The starting design was a helical minibinder of 87 residues, modelled against strands and loops of its target, the dihydrolipoyllysine-residue succinyltransferase component of the 2-oxoglutarate dehydrogenase complex from Pseudomonadota.

Target sequence: MIYQLSVPAAVPGVEEIRILEWHGEPGTIFETGDLIVELETHKAVVEVRAGQPGILREIDAQPGDWLGVGLRLAVFSDTADEALPESKAPATDILVDFSVI

Starting binder: QSLRERLMDEYFDFVAEETREAERYAERKGFSRKDLVALPRVFADQKRGFLIEVERAPDGEVERLVEERMRRVREAVEEKIREIEAQ

Co-folded model of the target and the binder:
């Protein structure tokens, strides 16, 4: 199954984020609890941890620019060789846990 | 807006401005791409735990706490820049 990670709307009051660091690359296998990416908001750091197993397939955003809520950041899959959709069709959101610190 | 809330906003605005100044400095000095990406991390780390620290501080100590944290922001950035320039 194909999943996406988007700029979280679940962090109240957050309009923009900046990526601090990806903790993986395309091909990286994440287990539940693994740190995927660190984000910066105006007031906090947000740690994004996997809420389910998944394989990082594609990174759509890099550290540097401030990004709006809802922008797709990455694509994940259950298996390494799953075909990725060619379109920008919405994918199921990957389960994640956010830690606002 | 309460005094505590205003002081927290001042801190975050300060961190944001110091970040922009440091990034401009680093660009003028021709820091490598790796080092340019490393500077925002120093500033982001200065936001960790600040909200909880301010919420737990006695009302009479909040202003001093914020001033001390602002001072530490500048020290952390200066140290990081010195580290990069010494490589």
């Amino acid at each position: 199954m194909i999943y996406q990670l988007s700029v979280p709307a679940a962090v109240p009051g957050v309009e923009e984020i900046r990526i601090l660091e990806w903790h993986g690359e395309p091909g990286t296998i994440f287990e539940t609890g693994d740190l995927i990416v660190e984000l910066e908001t105006h007031k906090a750091v947000v740690e994004v941890r996997a809420g389910q197993p998944g394989i990082l397939r594609e990174i759509d955003a890099q550290p540097g620019d401030w990004l709006g809520v809802g922008l797709r950041l990455a694509v994940f899959s259950d298996t390494a060789d799953e075909a990725l959709p060619e379109s920008k069709a919405p994918a199921t959101d990957i389960l994640v846990d956010f830690s606002v610190i | 807006q309460s005094l505590r809330e205003r002081l927290m906003d001042e801190y975050f605005d300060f961190v944001a401005e110091e970040t922009r100044e440091a990034e401009r400095y680093a660009e003028r000095k021709g820091f490598s791409r790796k080092d340019l990406v490393a500077l925002p991390r120093v500033f982001a780390d200065q936001k960790r735990g600040f909200l909880i620290e301010v919420e737990r501080a006695p009302d009479g100590e909040v202003e001093r706490l914020v001033e001390e944290r602002m001072r530490r922001v500048r020290e952390a950035v200066e140290e990081k820049i010195r580290e990069i320039e010494a490589q």

All structures and outcomes here were computed, and none was tested by experiment.

From binder helix 1, Asp9 formed a salt bridge with target Lys43, Phe12 lay against His42 and Lys43, Asp13 hydrogen-bonded to His42, and Glu23 paired with Arg18. From helix 2, Pro40 rested on target Arg18, and Ala44 on Leu20 and Glu40. Three basic residues of that helix met the target's glutamates: Arg41 paired with Glu21 and Glu38, Lys47 with Glu40, and Arg48 with Glu38 and Glu47.

Swapping in A38S+P40W+A44F gave a far stronger predicted binder. All three mutations lay on helix 2. Trp40 kept proline's contact with target Arg18 and added Gly64, while Phe44 extended alanine's footprint to target Glu38 and Val45. Binder position 38 made no lasting contact before or after. Elsewhere, binder Arg33 gained a hydrogen bond to the backbone of target Pro63, and Lys47 let go of target His42. The larger rings probably covered the surface better, though this design alone could not divide the credit. It became the incumbent, the design on which further mutations were made.

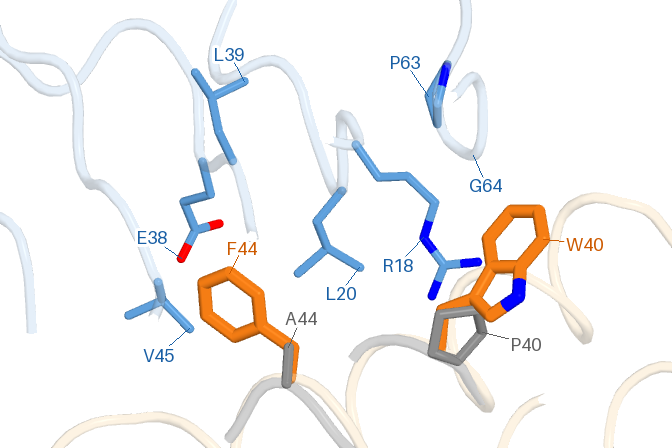
A44F and P40W beside target Arg18, Leu20, Glu38, Val45, Pro63 and Gly64, with old side chains gray, new ones orange and target residues blue. Throughout, dashed lines are the polar contacts of just the one model drawn; a bond that most other predictions lack is treated as absent in the text.

Against the target, the V37Q form was predicted to perform on a par with the incumbent. On helix 2, valine had only grazed target Leu20 and Pro63, whereas glutamine hydrogen-bonded to the Leu20 backbone. The new bond brought no clear benefit in this comparison, and the incumbent stayed.

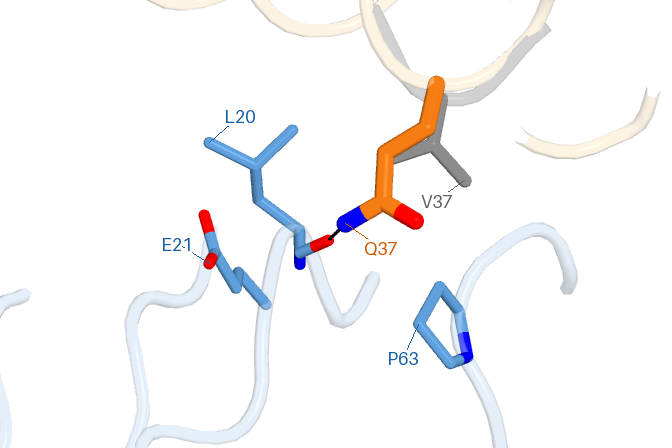
V37Q beside target Leu20, Glu21 and Pro63.

The complex bearing L51D was modelled as far looser. Leu51, further along helix 2, had brushed target Lys43, and aspartate made no stable contact, even with that oppositely charged neighbour. So small a lost contact explained little, although placing a charge at a partly sheltered site may have been costly. Leucine was retained.

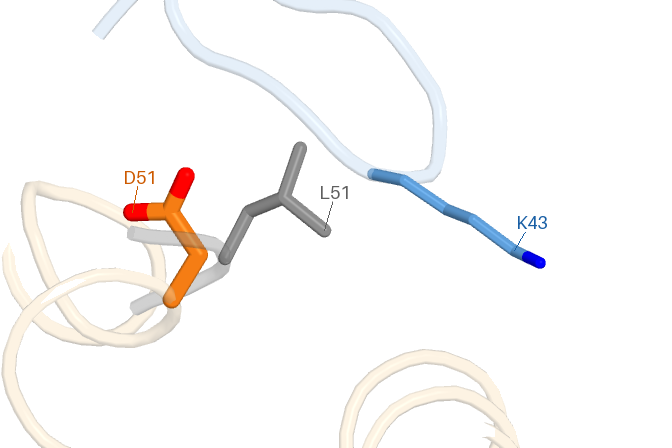
L51D beside target Lys43.

The binding prediction for D13S+R41P+I52P was a large loss, with no reliable placement of the binder. The mutations removed Asp13, which had bonded to target His42, and Arg41, which had lain on target Leu20 while pairing with Glu21 and Glu38. Ile52 had only skimmed target Ile101. Proline lacks the backbone hydrogen that a helix needs, so two of them may also have distorted helix 2. The causes could not be separated, and the design was dropped.

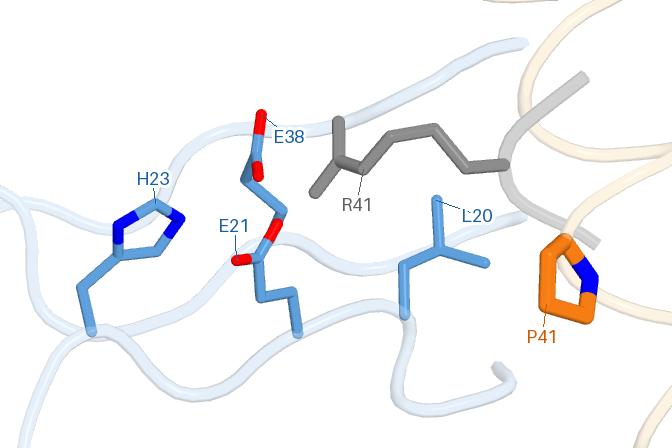
R41P beside target Leu20, Glu21, His23 and Glu38.

In a word, the forecast for R56G was better. Neither arginine nor glycine at this helix 2 position held a contact with the target, but binder Leu51 now settled against target Ala44 and Ile101. The benefit was therefore probably indirect, perhaps through a small adjustment of the helix. This design became the incumbent.

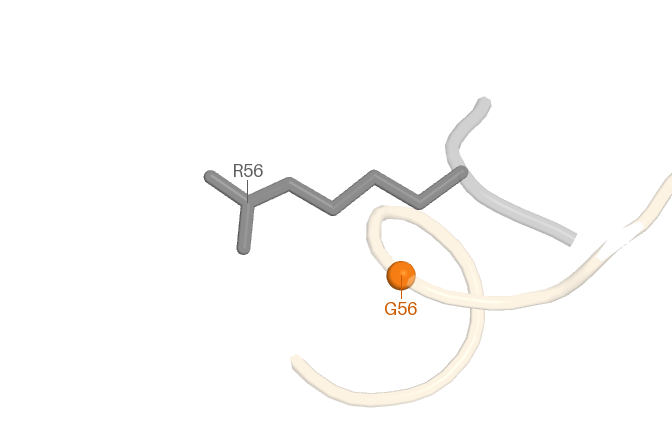
R56G, with no target residue near enough to be drawn.

Introducing K47T left a far weaker predicted binder, for which no dependable complex emerged. Lys47 had lain across target Glu40 and Val45, formed a salt bridge with Glu40 and hydrogen-bonded to the Thr41 backbone. Short, neutral threonine presumably supplied neither the reach nor the charge, and lysine was kept.

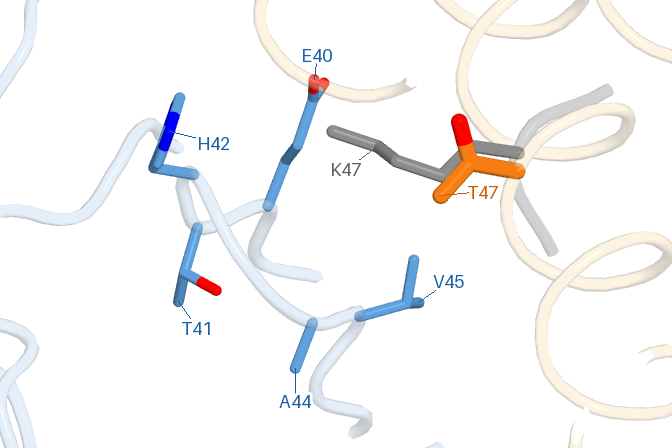
K47T beside target Glu40, Thr41, His42, Ala44 and Val45.

The R33Q+R48F+L51V form was expected to perform far worse than the incumbent, and its position on the target was uncertain. Arg33 had bonded to the backbone of target Pro63, Arg48 had covered target Val45 and Ile101 while pairing with Glu47, and Leu51 had met target Ala44 and Ile101. With three contact points changed together, none could be blamed alone. All three mutations were discarded.

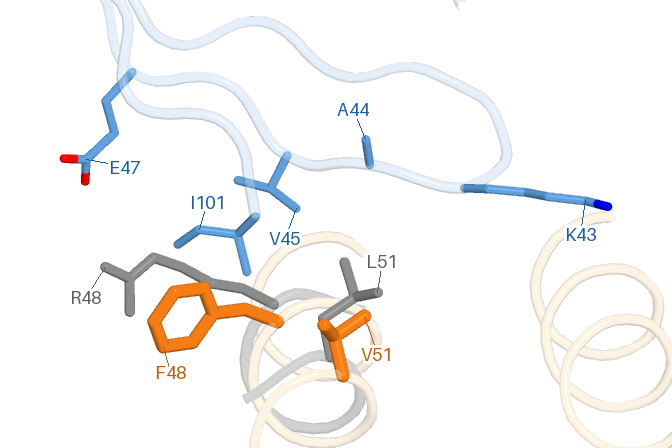
R48F and L51V beside target Lys43, Ala44, Val45, Glu47 and Ile101.

With I52A, the computed complex was looser than the incumbent's. Alanine gave up isoleucine's marginal contact with target Ile101, and neighbouring binder Leu51 lost its hold on target Ala44 and Ile101. This suggested that a residue at the rim could matter by supporting its neighbour. Isoleucine stayed.

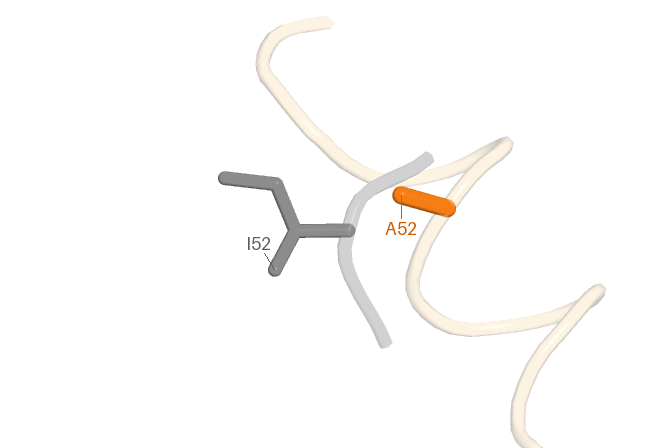
I52A, with the old binder laid onto the new pose and no target residue near enough to be drawn.

For W40Q, the predicted change in binding was a large loss. In the incumbent, tryptophan spread over target Arg18, Pro63 and Gly64, whereas glutamine only brushed Arg18 and Leu20. A broad, flat ring apparently suited this loop and strand in a way that a flexible polar chain did not. Trp40 was retained.

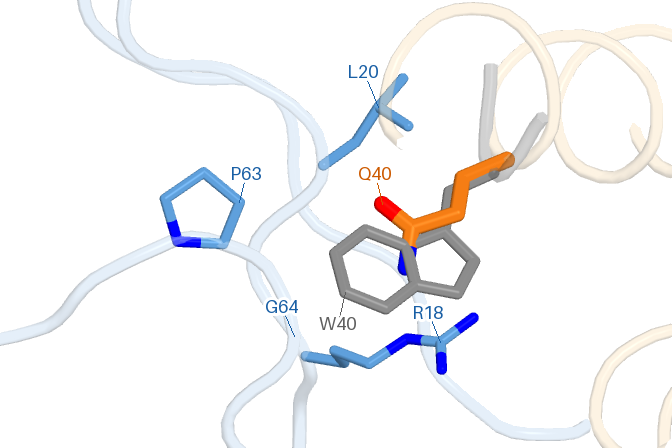
W40Q beside target Arg18, Leu20, Pro63 and Gly64.

Summed up in a word, the prediction for T19D was worse. On helix 1, threonine had scarcely reached target Arg18, and aspartate formed a salt bridge with it. However, binder Glu23 lost its own bridge to that arginine. The mutation seemed to trade one ion pair for another while crowding two acids a helical turn apart, and it was not kept.

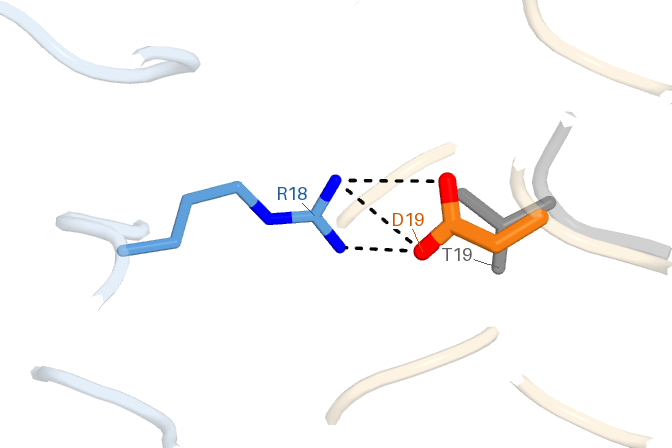
T19D beside target Arg18.

Swapping in V37Q, this time on the incumbent carrying Gly56, produced a stronger predicted binder. As before, light contact with target Leu20 and Pro63 gave way to a hydrogen bond with the Leu20 backbone, which an amide side chain is well suited to make. The contacts did not explain why the outcome differed, though the changed background may have mattered. Gln37 was carried forward in the new incumbent.

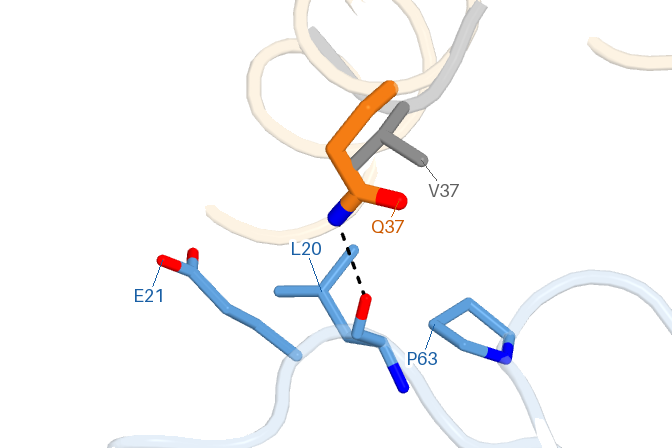
V37Q with target Leu20, Glu21 and Pro63 nearby.

The F44A form performed far worse than the incumbent in the prediction. Phenylalanine had spanned target Leu20, Glu38, Glu40 and Val45, but alanine reached only Leu20. Binder Lys47 regained a bond to the backbone of target His42 yet left Val45, Arg48 lost its bridge to target Glu47, and Leu51 parted from target Ile101. This reversal isolated Phe44 as an important residue, probably one that both filled space and seated the helix. Phenylalanine stayed.

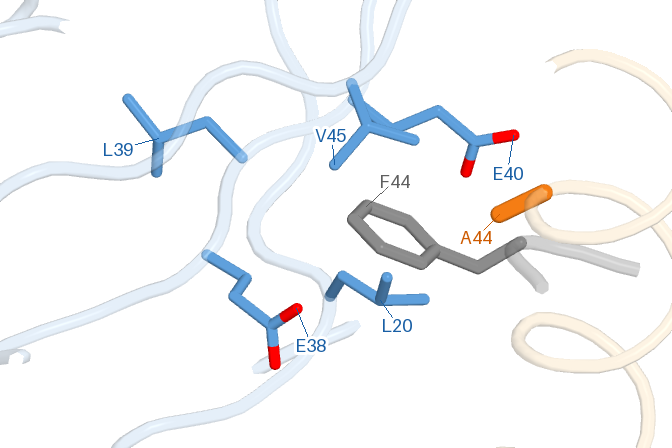
F44A beside target Leu20, Glu38, Leu39, Glu40 and Val45.

The complex bearing M8E+Q37A+W40L was expected to be far looser, and no convincing arrangement was found. Met8 on helix 1 had made no lasting contact, while Gln37 had bonded to the target Leu20 backbone and Trp40 had covered target Pro63 and Gly64. Losing the ring was a plausible cause, given W40Q, but the other mutations could have contributed. The incumbent stood.

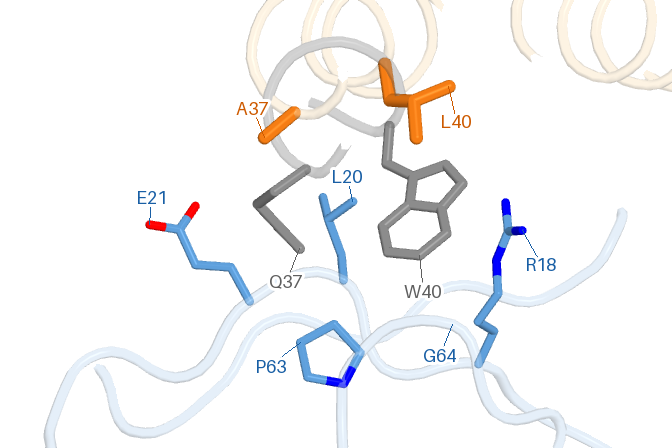
W40L and Q37A beside target Arg18, Leu20, Glu21, Pro63 and Gly64.

The computed verdict on F44N was a large loss of binding, with no trustworthy docking. Small, polar asparagine presumably could not replace a ring lying over target Leu20, Val45 and the carbon stems of Glu38 and Glu40. Together with alanine, it pointed to a need for nonpolar bulk, and it was rejected.

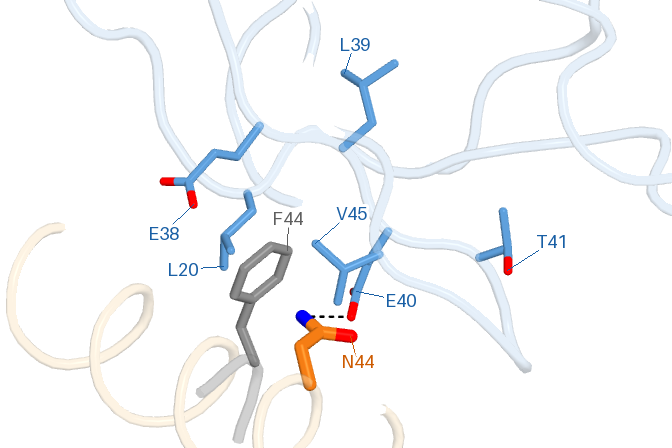
F44N beside target Leu20, Glu38, Leu39, Glu40, Thr41 and Val45.

Put briefly, D13N+F44H+R48W was predicted to be far worse, and its binding mode was unresolved. It neutralised the partner of target His42, put a smaller, more polar ring at binder position 44, and removed the charge that had paired with target Glu47. Any of these could have hurt, and none was kept.

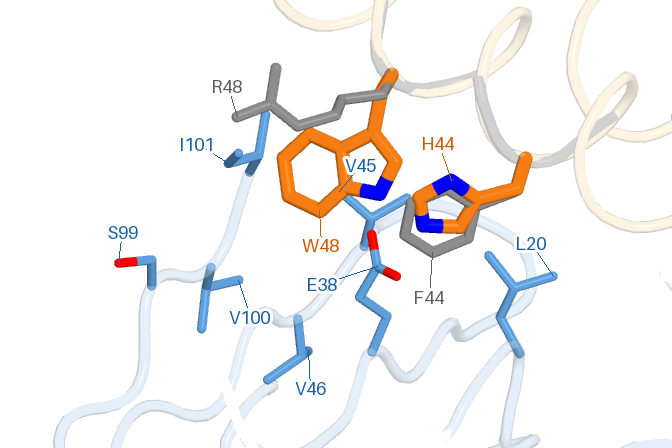
F44H and R48W, with the variant laid onto the earlier design's pose, beside target Leu20, Glu38, Val45 and Ile101.

Introducing L51K left the binder far weaker in the model. Lysine kept leucine's contact with target Ile101 and bonded to the Lys43 backbone, but no longer rested on target Ala44. Binder Gln37 and Ile52 gained contacts with target Pro63 and Ile101 respectively, while Lys47 lost its packing against target Glu40 and Val45. Since aspartate had also fared badly, position 51 appeared to prefer a nonpolar side chain to either charge. Leucine stayed.

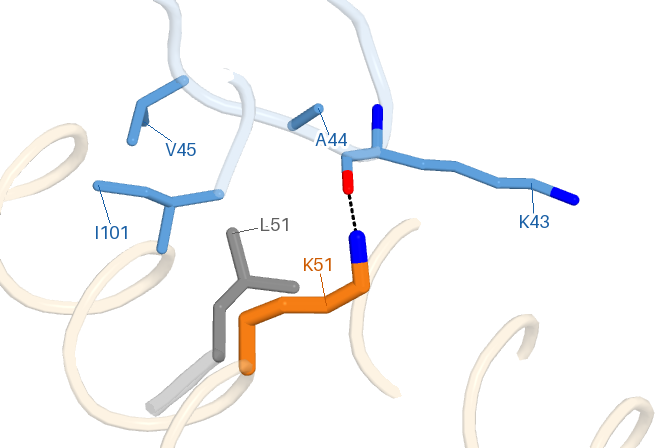
L51K beside target Lys43, Ala44, Val45 and Ile101.

The best design overall carried V37Q+A38S+P40W+A44F+R56G. It was predicted to bind far better than the start, with a confidently modelled interface.

Final binder: QSLRERLMDEYFDFVAEETREAERYAERKGFSRKDLQSLWRVFFDQKRGFLIEVEGAPDGEVERLVEERMRRVREAVEEKIREIEAQ

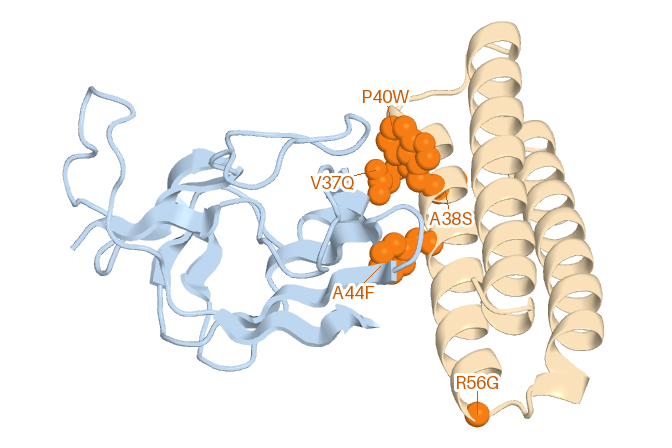
The whole final complex, with the target pale blue, the binder pale orange and side chains that differ from the start as orange spheres.

The predictions favored large nonpolar side chains along binder helix 2: Trp40 on the target's Pro63 and Gly64 loop, Phe44 over its Leu20 and Val45, and Leu51 against its Ala44 and Ile101, apparently helped by binder Ile52 and Gly56. Long basic residues at binder positions 41, 47 and 48 met the target's glutamates, though only Lys47 was tested alone. Binder Arg33 and Gln37 bonded to target backbone, with Gln37 helping in only one of two backgrounds. On helix 1, Asp9, Phe12 and Asp13 held the target's His42 and Lys43 loop, and Glu23 held its Arg18. The predictions argued against smaller or polar residues at binder positions 40 and 44, a short neutral residue at 47, charge at 51, trimming Ile52 and a competing acid at 19, and less directly against prolines within helix 2.